# A nanobody against a Tox-REase-9 domain-containing protein

The starting design is a nanobody (VHH) modelled against a Tox-REase-9 domain-containing protein from Actinomycetes. Every structure here is a prediction, and every outcome is computed from those structures rather than measured.

Target sequence: MSYKNALGAGCDFEVTLPSGLRPDAVDWKNRVVRELKSDAKSSQATGRRQLKQYVAELEEMTGQSWTGHLDTYKRFG

Starting nanobody: QVQLVESGGGLAKPGGSLRLSCVATGTIYRINIMGWYRQAPGKDRELVAEINSYGTTKYADSVKGRFTISRDDAKNAVYLQMSDLKSEDTAVYYCNIIALIVAGGRTDLGSYWGQGTRVTVSS

Predicted complex (target, then binder):
């Protein structure tokens, strides 16, 4: 099952923000921005850093609160 | 590539009504938020009302109970019904959308503004 199918119709995928940043998914219903990374610790740290940037830009653009959510997949198995 | 055209402004008396309209045209994939802002001379632009694609609305306290926002997604239009107008409602009213635009095989998120429509409420 793909990441897009799991998140459903309420999300916009591979959106380019005005800064050029590209979150993996933007959930407008729940105001959640999502990033998909492997479960490696360095990948998760990168994802959390990216999410902070996405949240800051979306909050400035919309004037609304946003939450970053890190999704992970297992690299082995 | 996106144009917003506001209409419906003009002169009103206190207690009167006006209906503002805004139509968005261009390479729009989806409009996530539509809104109305206003700016009086010498003041900062302020939010008046907004509506998301799920119908959830937000209003400035100063207009609650007097103004109603609505949207028509088939026409890419947003409306502001203004009732019980007061002199402090005098301002230029701007339409805003936050939308996804398709350009060059990419989907870009942007914020787009109209040129404004003047509302004058004369006491």
């Amino acid at each position: 099952m793909s990441y897009k199918n799991a998140l459903g119709a309420g999300c916009d995928f591979e959106v380019t923000l005005p800064s050029g940043l590209r979150p993996d998914a933007v959930d407008w219903k729940n105001r959640v921005v999502r990033e998909l990374k492997s479960d490696a610790k360095s990948s998760q740290a990168t994802g959390r850093r990216q999410l902070k940037q996405y949240v800051a830009e979306l909050e400035e653009m919309t004037g609304q609160s946003w939450t970053g959510h890190l999704d992970t997949y297992k690299r082995f198995g | 590539q996106v144009q917003l055209v506001e209409s419906g402004g003009g002169l009103a008396k206190p207690g009167g009504s006006l209906r503002l309209s805004c139509v968005a045209t261009g390479t729009i994939y989806r409009i996530n938020i539509m809104g109305w802002y206003r700016q009086a001379p010498g003041k900062d632009r302020e939010l008046v009302a907004e509506i998301n694609s799920y119908g959830t609305t937000k209003y400035a306290d100063s207009v609650k109970g007097r103004f109603t926002i609505s949207r028509d997604d088939a026409k890419n239009a947003v409306y502001l019904q203004m009732s019980d107008l007061k002199s402090e409602d005098t301002a230029v009213y701007y339409c805003n959308i936050i939308a996804l635009i398709v350009a060059g095989g990419r989907t870009d998120l942007g914020s787009y503004w109209g040129q404004g429509t003047r509302v004058t409420v004369s006491s």

Numbering is sequential along each chain, not an antibody scheme. In CDR1, Arg30 forms a salt bridge with target Asp12, Asn32 hydrogen-bonds to the same aspartate and leans on Trp28, and Ile33 meets Trp28 and Thr62. In CDR2, Glu50 hydrogen-bonds to target Gln64, and Tyr54 rests against Lys29.

CDR3 places Ile98 against the target's helical Met61 and Thr62, Leu100 against Asp12 and Val15, and Leu109 against Trp28 and Met61. The backbones of binder Thr107 and Leu109 both pair with that of target Thr16.

## CDR3 and the neighbouring loops

Round 1 tries R106W in CDR3, where the arginine only grazes target Thr16. Predicted affinity is higher, and Trp106 is carried forward. The indole lies against target Glu14, Val15 and Arg22, while binder Thr107 gains hydrogen bonds to the Glu14 backbone. A broad ring probably covers this surface better than a flexible chain and steadies the adjacent backbone pairing.

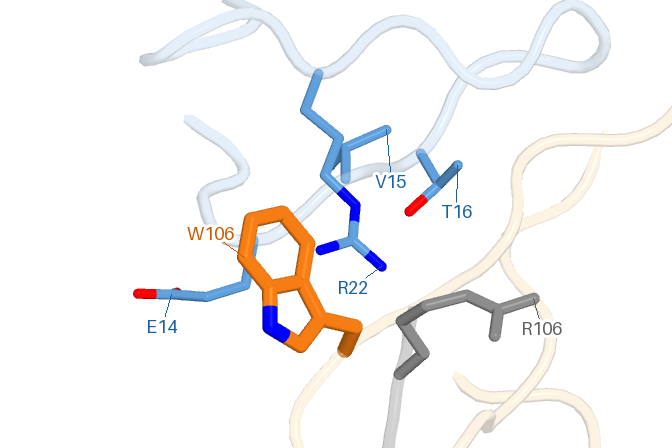
R106W beside target Glu14, Val15, Thr16 and Arg22, with the old side chain gray, the new one orange and target residues blue. Throughout, dashed lines are the polar contacts of just the one model drawn; the discussion ignores those that don't recur across predictions.

Round 2 combines I33F in CDR1 with W106R. Ile33 touches target Thr62, and Trp106 covers Glu14, Val15 and Arg22. The pair gives much lower predicted affinity and is dropped. Phe33 meets target Trp28 and Gln64, Arg106 again just brushes Thr16, and Thr107 loses its bonds to Glu14. Undoing round 1 likely explains part of the fall; the phenylalanine's share is unknown.

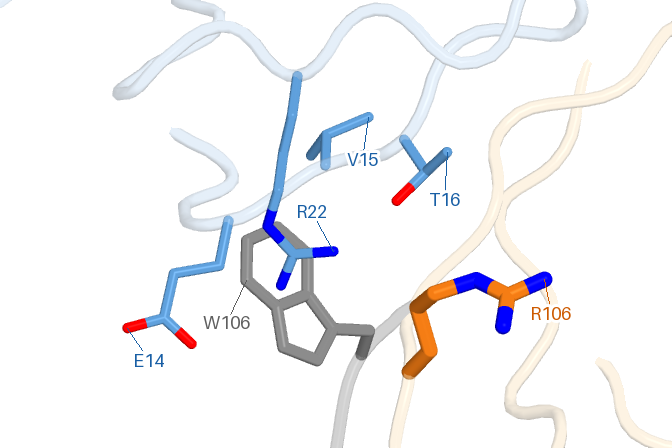
W106R with target Glu14, Val15, Thr16 and Arg22.

Round 3 brings Y29R in CDR1 and L109F in CDR3. Tyr29 hardly reaches target Asp12, whereas Leu109 pairs with the Thr16 backbone and nestles against Trp28 and Met61. Predicted affinity is far lower, so neither is kept. The model finds no dependable placement for this variant. Phenylalanine may crowd the leucine's site, though Arg29 could also contribute.

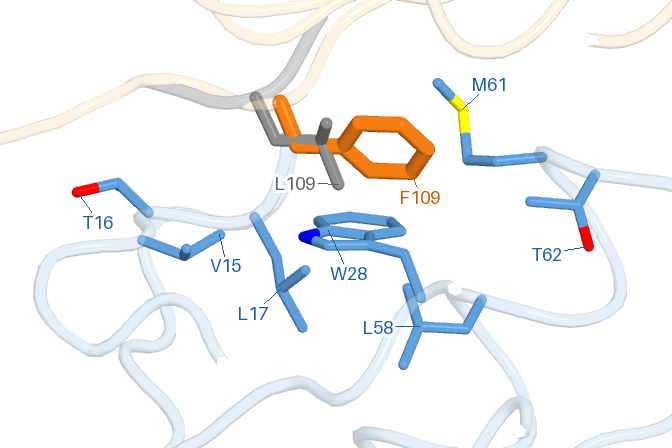
L109F among target Val15, Thr16, Leu17, Trp28, Leu58, Met61 and Thr62.

Round 4 makes two CDR2 substitutions, Y54F and K58R. Tyr54 rests on target Lys29, and Lys58 has no lasting contact. Predicted affinity comes out higher, and both join the best design so far. Phe54 touches target Trp28 as well as Lys29, Arg58 reaches Gln64, and binder Asn32 recovers its starting hydrogen bond to Asp12. Shedding the hydroxyl may let the ring settle beside Trp28, and arginine offers more reach, but the credit cannot be divided.

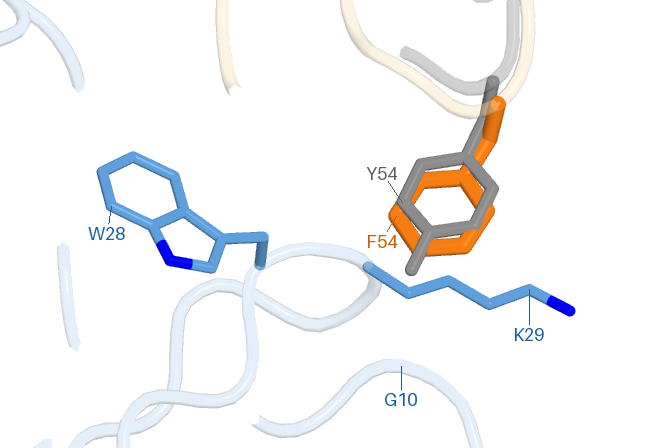
Y54F near target Gly10, Trp28 and Lys29.

## Along the target loop from Asp12 to Thr16

Round 5 tests L100I, at a CDR3 leucine lying against target Asp12 and Val15. Predicted affinity is lower, and leucine stays. Isoleucine keeps both partners, but binder Trp106 loses contact with Glu14 and Val15, and Thr107 loses its backbone pairing with Glu14. Branching closer to the main chain plausibly shifts the rest of the loop.

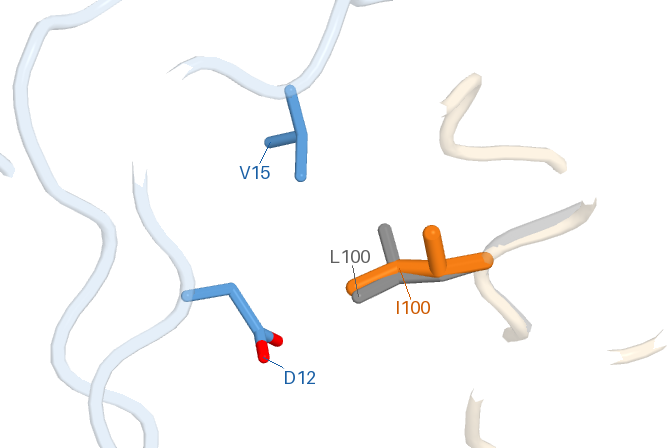
L100I against target Asp12 and Val15.

Round 6 pairs N32L with D108H. Asn32 hydrogen-bonds to target Asp12 and touches Trp28, while Asp108 skims Thr16. This variant has lower predicted affinity and is set aside. Leu32 keeps Trp28 but cannot bond to Asp12; His108 settles on Thr16, and binder Leu100 gains Trp28. Across the interface, binder Arg58 loses Gln64 and Ile98 loses Thr62. A small shift of the whole nanobody may be the cost, from either substitution.

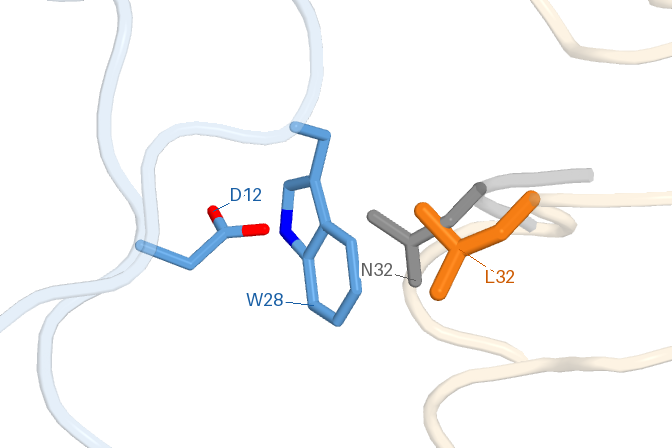
N32L beside target Asp12 and Trp28.

Round 7 introduces R30Y, at the CDR1 arginine that forms a salt bridge with target Asp12. Predicted affinity is far lower, and Arg30 is retained. The variant cannot be reliably positioned on the target. Tyrosine has no positive charge to offer the aspartate, which suggests that this salt bridge helps anchor the nanobody.

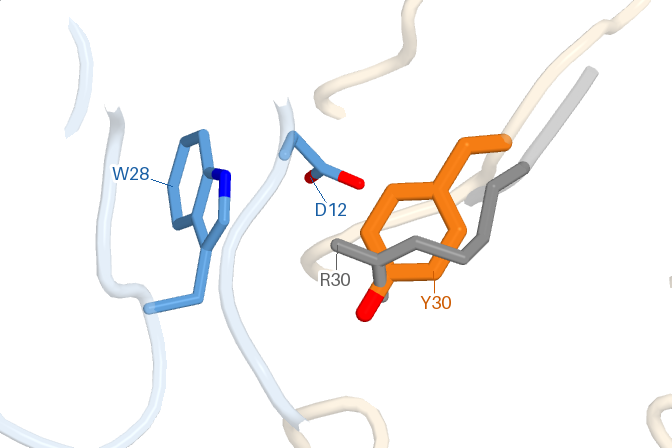
R30Y with target Asp12 and Trp28, the variant overlaid on the earlier design's pose.

Round 8 shortens two CDR3 side chains through T107S and D108A. Thr107 pairs with the backbones of target Glu14 and Thr16 and makes a further hydrogen bond to the Glu14 backbone; Asp108 has only slight contact with Thr16. The result is lower predicted affinity, and both are discarded. Ser107 preserves the backbone pairing but not the extra bond, and Ala108 remains marginal. The lost bond is a possible cause, though neither change is isolated.

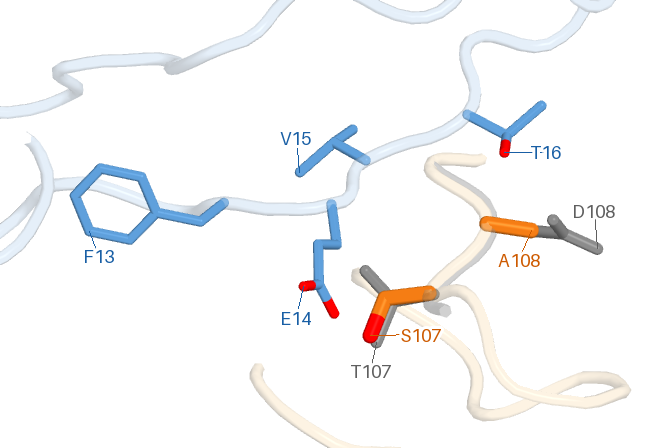
T107S and D108A along target Phe13, Glu14, Val15 and Thr16.

Round 9 tries W106H, where the indole spans target Glu14, Val15 and Arg22. Predicted affinity is lower with histidine, so tryptophan remains. His106 only brushes Arg22, and binder Thr107 loses its extra bond to the Glu14 backbone. Taken with the arginine result, this suggests that the site rewards a large, flat surface that a small ring cannot supply.

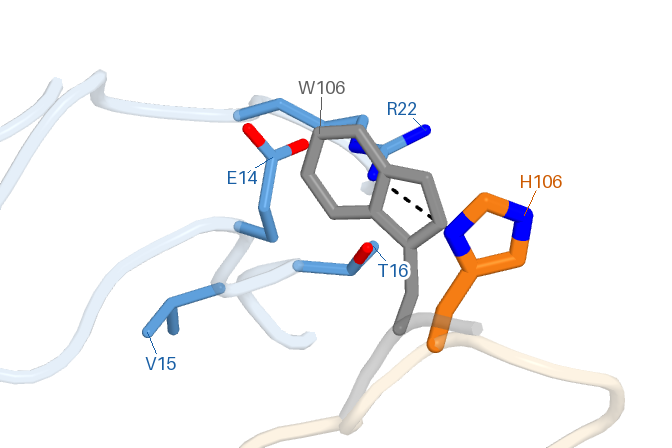
W106H with target Glu14, Val15, Thr16 and Arg22.

## Around Trp28, Met61 and Gln64

Round 10 joins R58Y to L109F. Arg58 lies against target Gln64, and Leu109 contacts Thr16, Trp28 and Met61. Predicted affinity is much lower, leaving the best design so far unchanged. No trustworthy binding arrangement emerges. Both variants carrying Phe109 behave this way, which supports crowding there without clearing Tyr58.

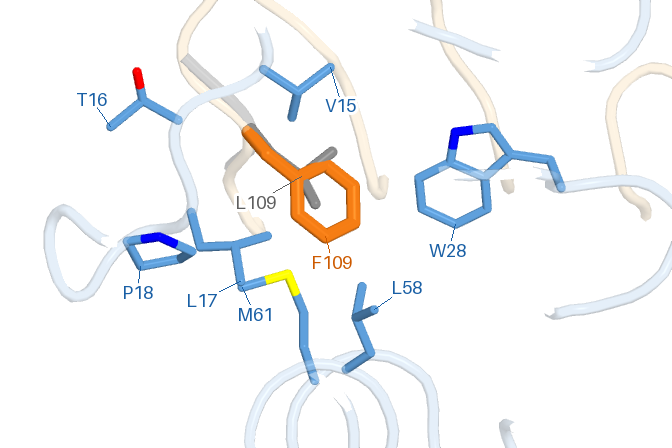
L109F among target Val15, Thr16, Leu17, Pro18, Trp28, Leu58 and Met61.

Round 11 tests F54V with S111W. Phe54 touches target Trp28 and Lys29, and Ser111 in CDR3 sits at the fringe of Met61. Together they give far lower predicted affinity and are not adopted. Val54 keeps only Lys29, while Trp111 leans on Met61 and binder Arg58 gains a hydrogen bond to the Thr62 backbone. Losing the ring beside Trp28 may matter, as may the bulk at 111, but the contacts do not explain so large a drop.

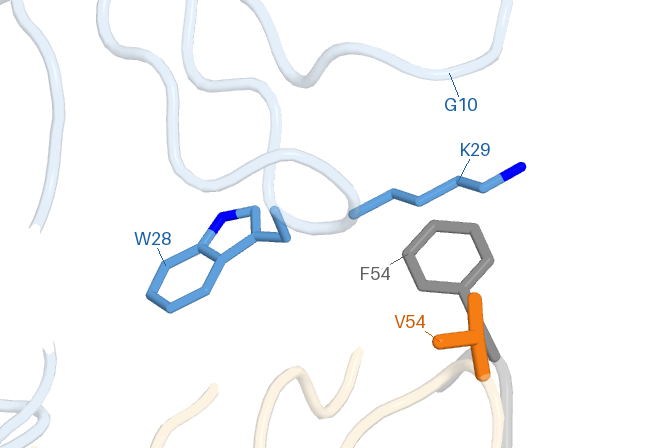
F54V near target Gly10, Trp28 and Lys29.

Round 12 applies E50L and R58S in CDR2. Glu50 now makes only glancing contact with target Gln64, and Arg58 rests against it. Predicted affinity is again far lower, so both original residues stay. The model cannot settle on a placement. One substitution removes a charge and the other removes both charge and reach, perhaps leaving Gln64 without a suitable polar partner.

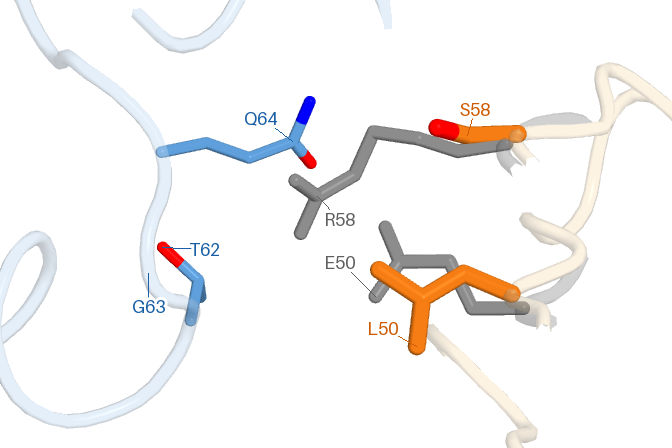
R58S and E50L by target Thr62, Gly63 and Gln64, with the variant superimposed on the earlier design's pose.

## Both flanks of CDR3

Round 13 combines I98D and T107N. Ile98 sits against target Trp28, Met61 and Thr62, and Thr107 bonds to the backbones of Glu14 and Thr16. The variant shows much lower predicted affinity and is abandoned. Its position on the target is too uncertain to read contacts from. A carboxylate in a largely hydrophobic patch is the likelier problem, although Asn107 is not tested alone.

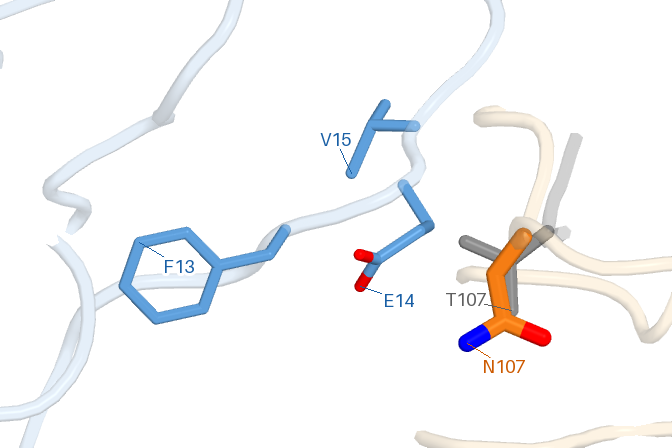
T107N along target Phe13, Glu14 and Val15, with the variant placed on the earlier design's pose.

Round 14 brings N32P and T107R. Asn32 contacts target Asp12 and Trp28, and Thr107 makes its bonds to the Glu14 and Thr16 backbones. Predicted affinity is higher, and both are carried forward. Pro32 stays against Trp28 without bonding to Asp12. Arg107 keeps the backbone pairing, lies along Glu14 and forms a salt bridge with it, while binder Arg58 gains a hydrogen bond to the Thr62 backbone.

The new charge pair may help, and proline may stiffen CDR1, but their effects are not separated. The bond from position 32 to Asp12 appears dispensable here, so its loss need not explain round 6.

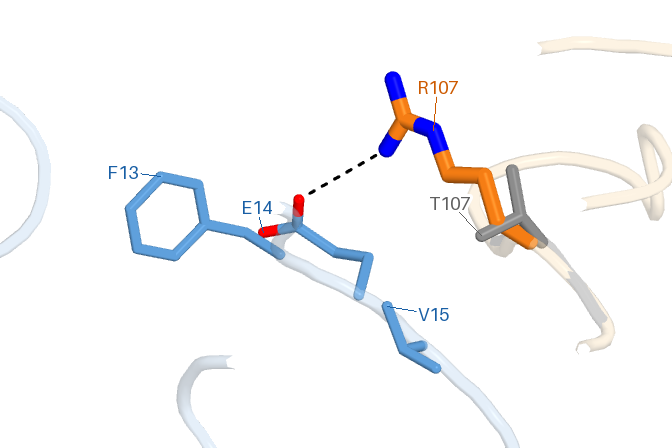
T107R along target Phe13, Glu14 and Val15.

Round 15 tries S111G, at the serine that just reaches target Met61. Predicted affinity is essentially unchanged, and serine is kept. Glycine makes no consistent contact, while binder Leu109 picks up target Leu17. The serine side chain probably contributes little.

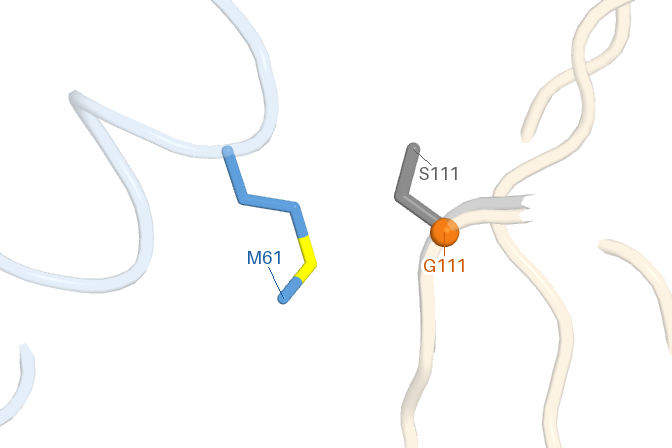
S111G near target Met61.

Round 16 pairs R58Y with L109G. Arg58 bonds to the target's Thr62 backbone and touches Gln64; Leu109 contacts Thr16, Trp28 and Met61. Predicted affinity is far lower, and neither is taken up. Tyr58 has no stable partner, and Gly109 keeps only the backbone bond to Thr16. Binder Phe54 also loses Trp28, and Arg107 no longer lies along Glu14. Emptying the leucine's site and removing the arginine probably loosen the interface, in unknown proportions.

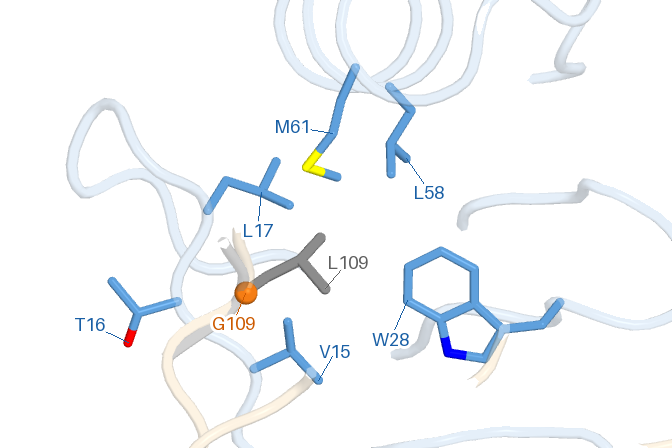
L109G among target Val15, Thr16, Leu17, Trp28, Leu58 and Met61.

## What this target wants

The best design overall comes from round 14 and carries N32P, Y54F, K58R, R106W and T107R. Its interface is confidently modelled, and its predicted affinity is far higher than that of the starting design.

Final nanobody: QVQLVESGGGLAKPGGSLRLSCVATGTIYRIPIMGWYRQAPGKDRELVAEINSFGTTRYADSVKGRFTISRDDAKNAVYLQMSDLKSEDTAVYYCNIIALIVAGGWRDLGSYWGQGTRVTVSS

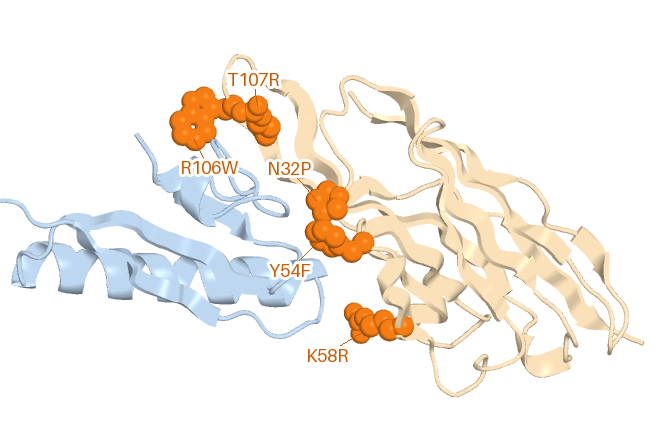
The final complex, with the target pale blue, the binder pale orange and side chains that differ from the start as orange spheres.

The predictions favor a hydrophobic centre around target Trp28, Met61 and Thr62, supplied by binder Pro32, Ile33, Ile98 and Leu109. Phe54 extends it across target Gly10, Trp28 and Lys29. Along the target's Asp12 to Thr16 loop, they favor leucine at binder position 100, a large aromatic at 106 and backbone pairing from 107 and 109. Arginines complete the interface: Arg30 for target Asp12, Arg107 for Glu14, and Arg58 for Thr62 and Gln64. Position 111 tolerates serine or glycine.

Single substitutions argue against tyrosine at 30, isoleucine at 100, and histidine or arginine at 106. Paired substitutions, with less certainty, argue against a charge at 98, phenylalanine or glycine at 109, valine at 54, and tyrosine or serine at 58.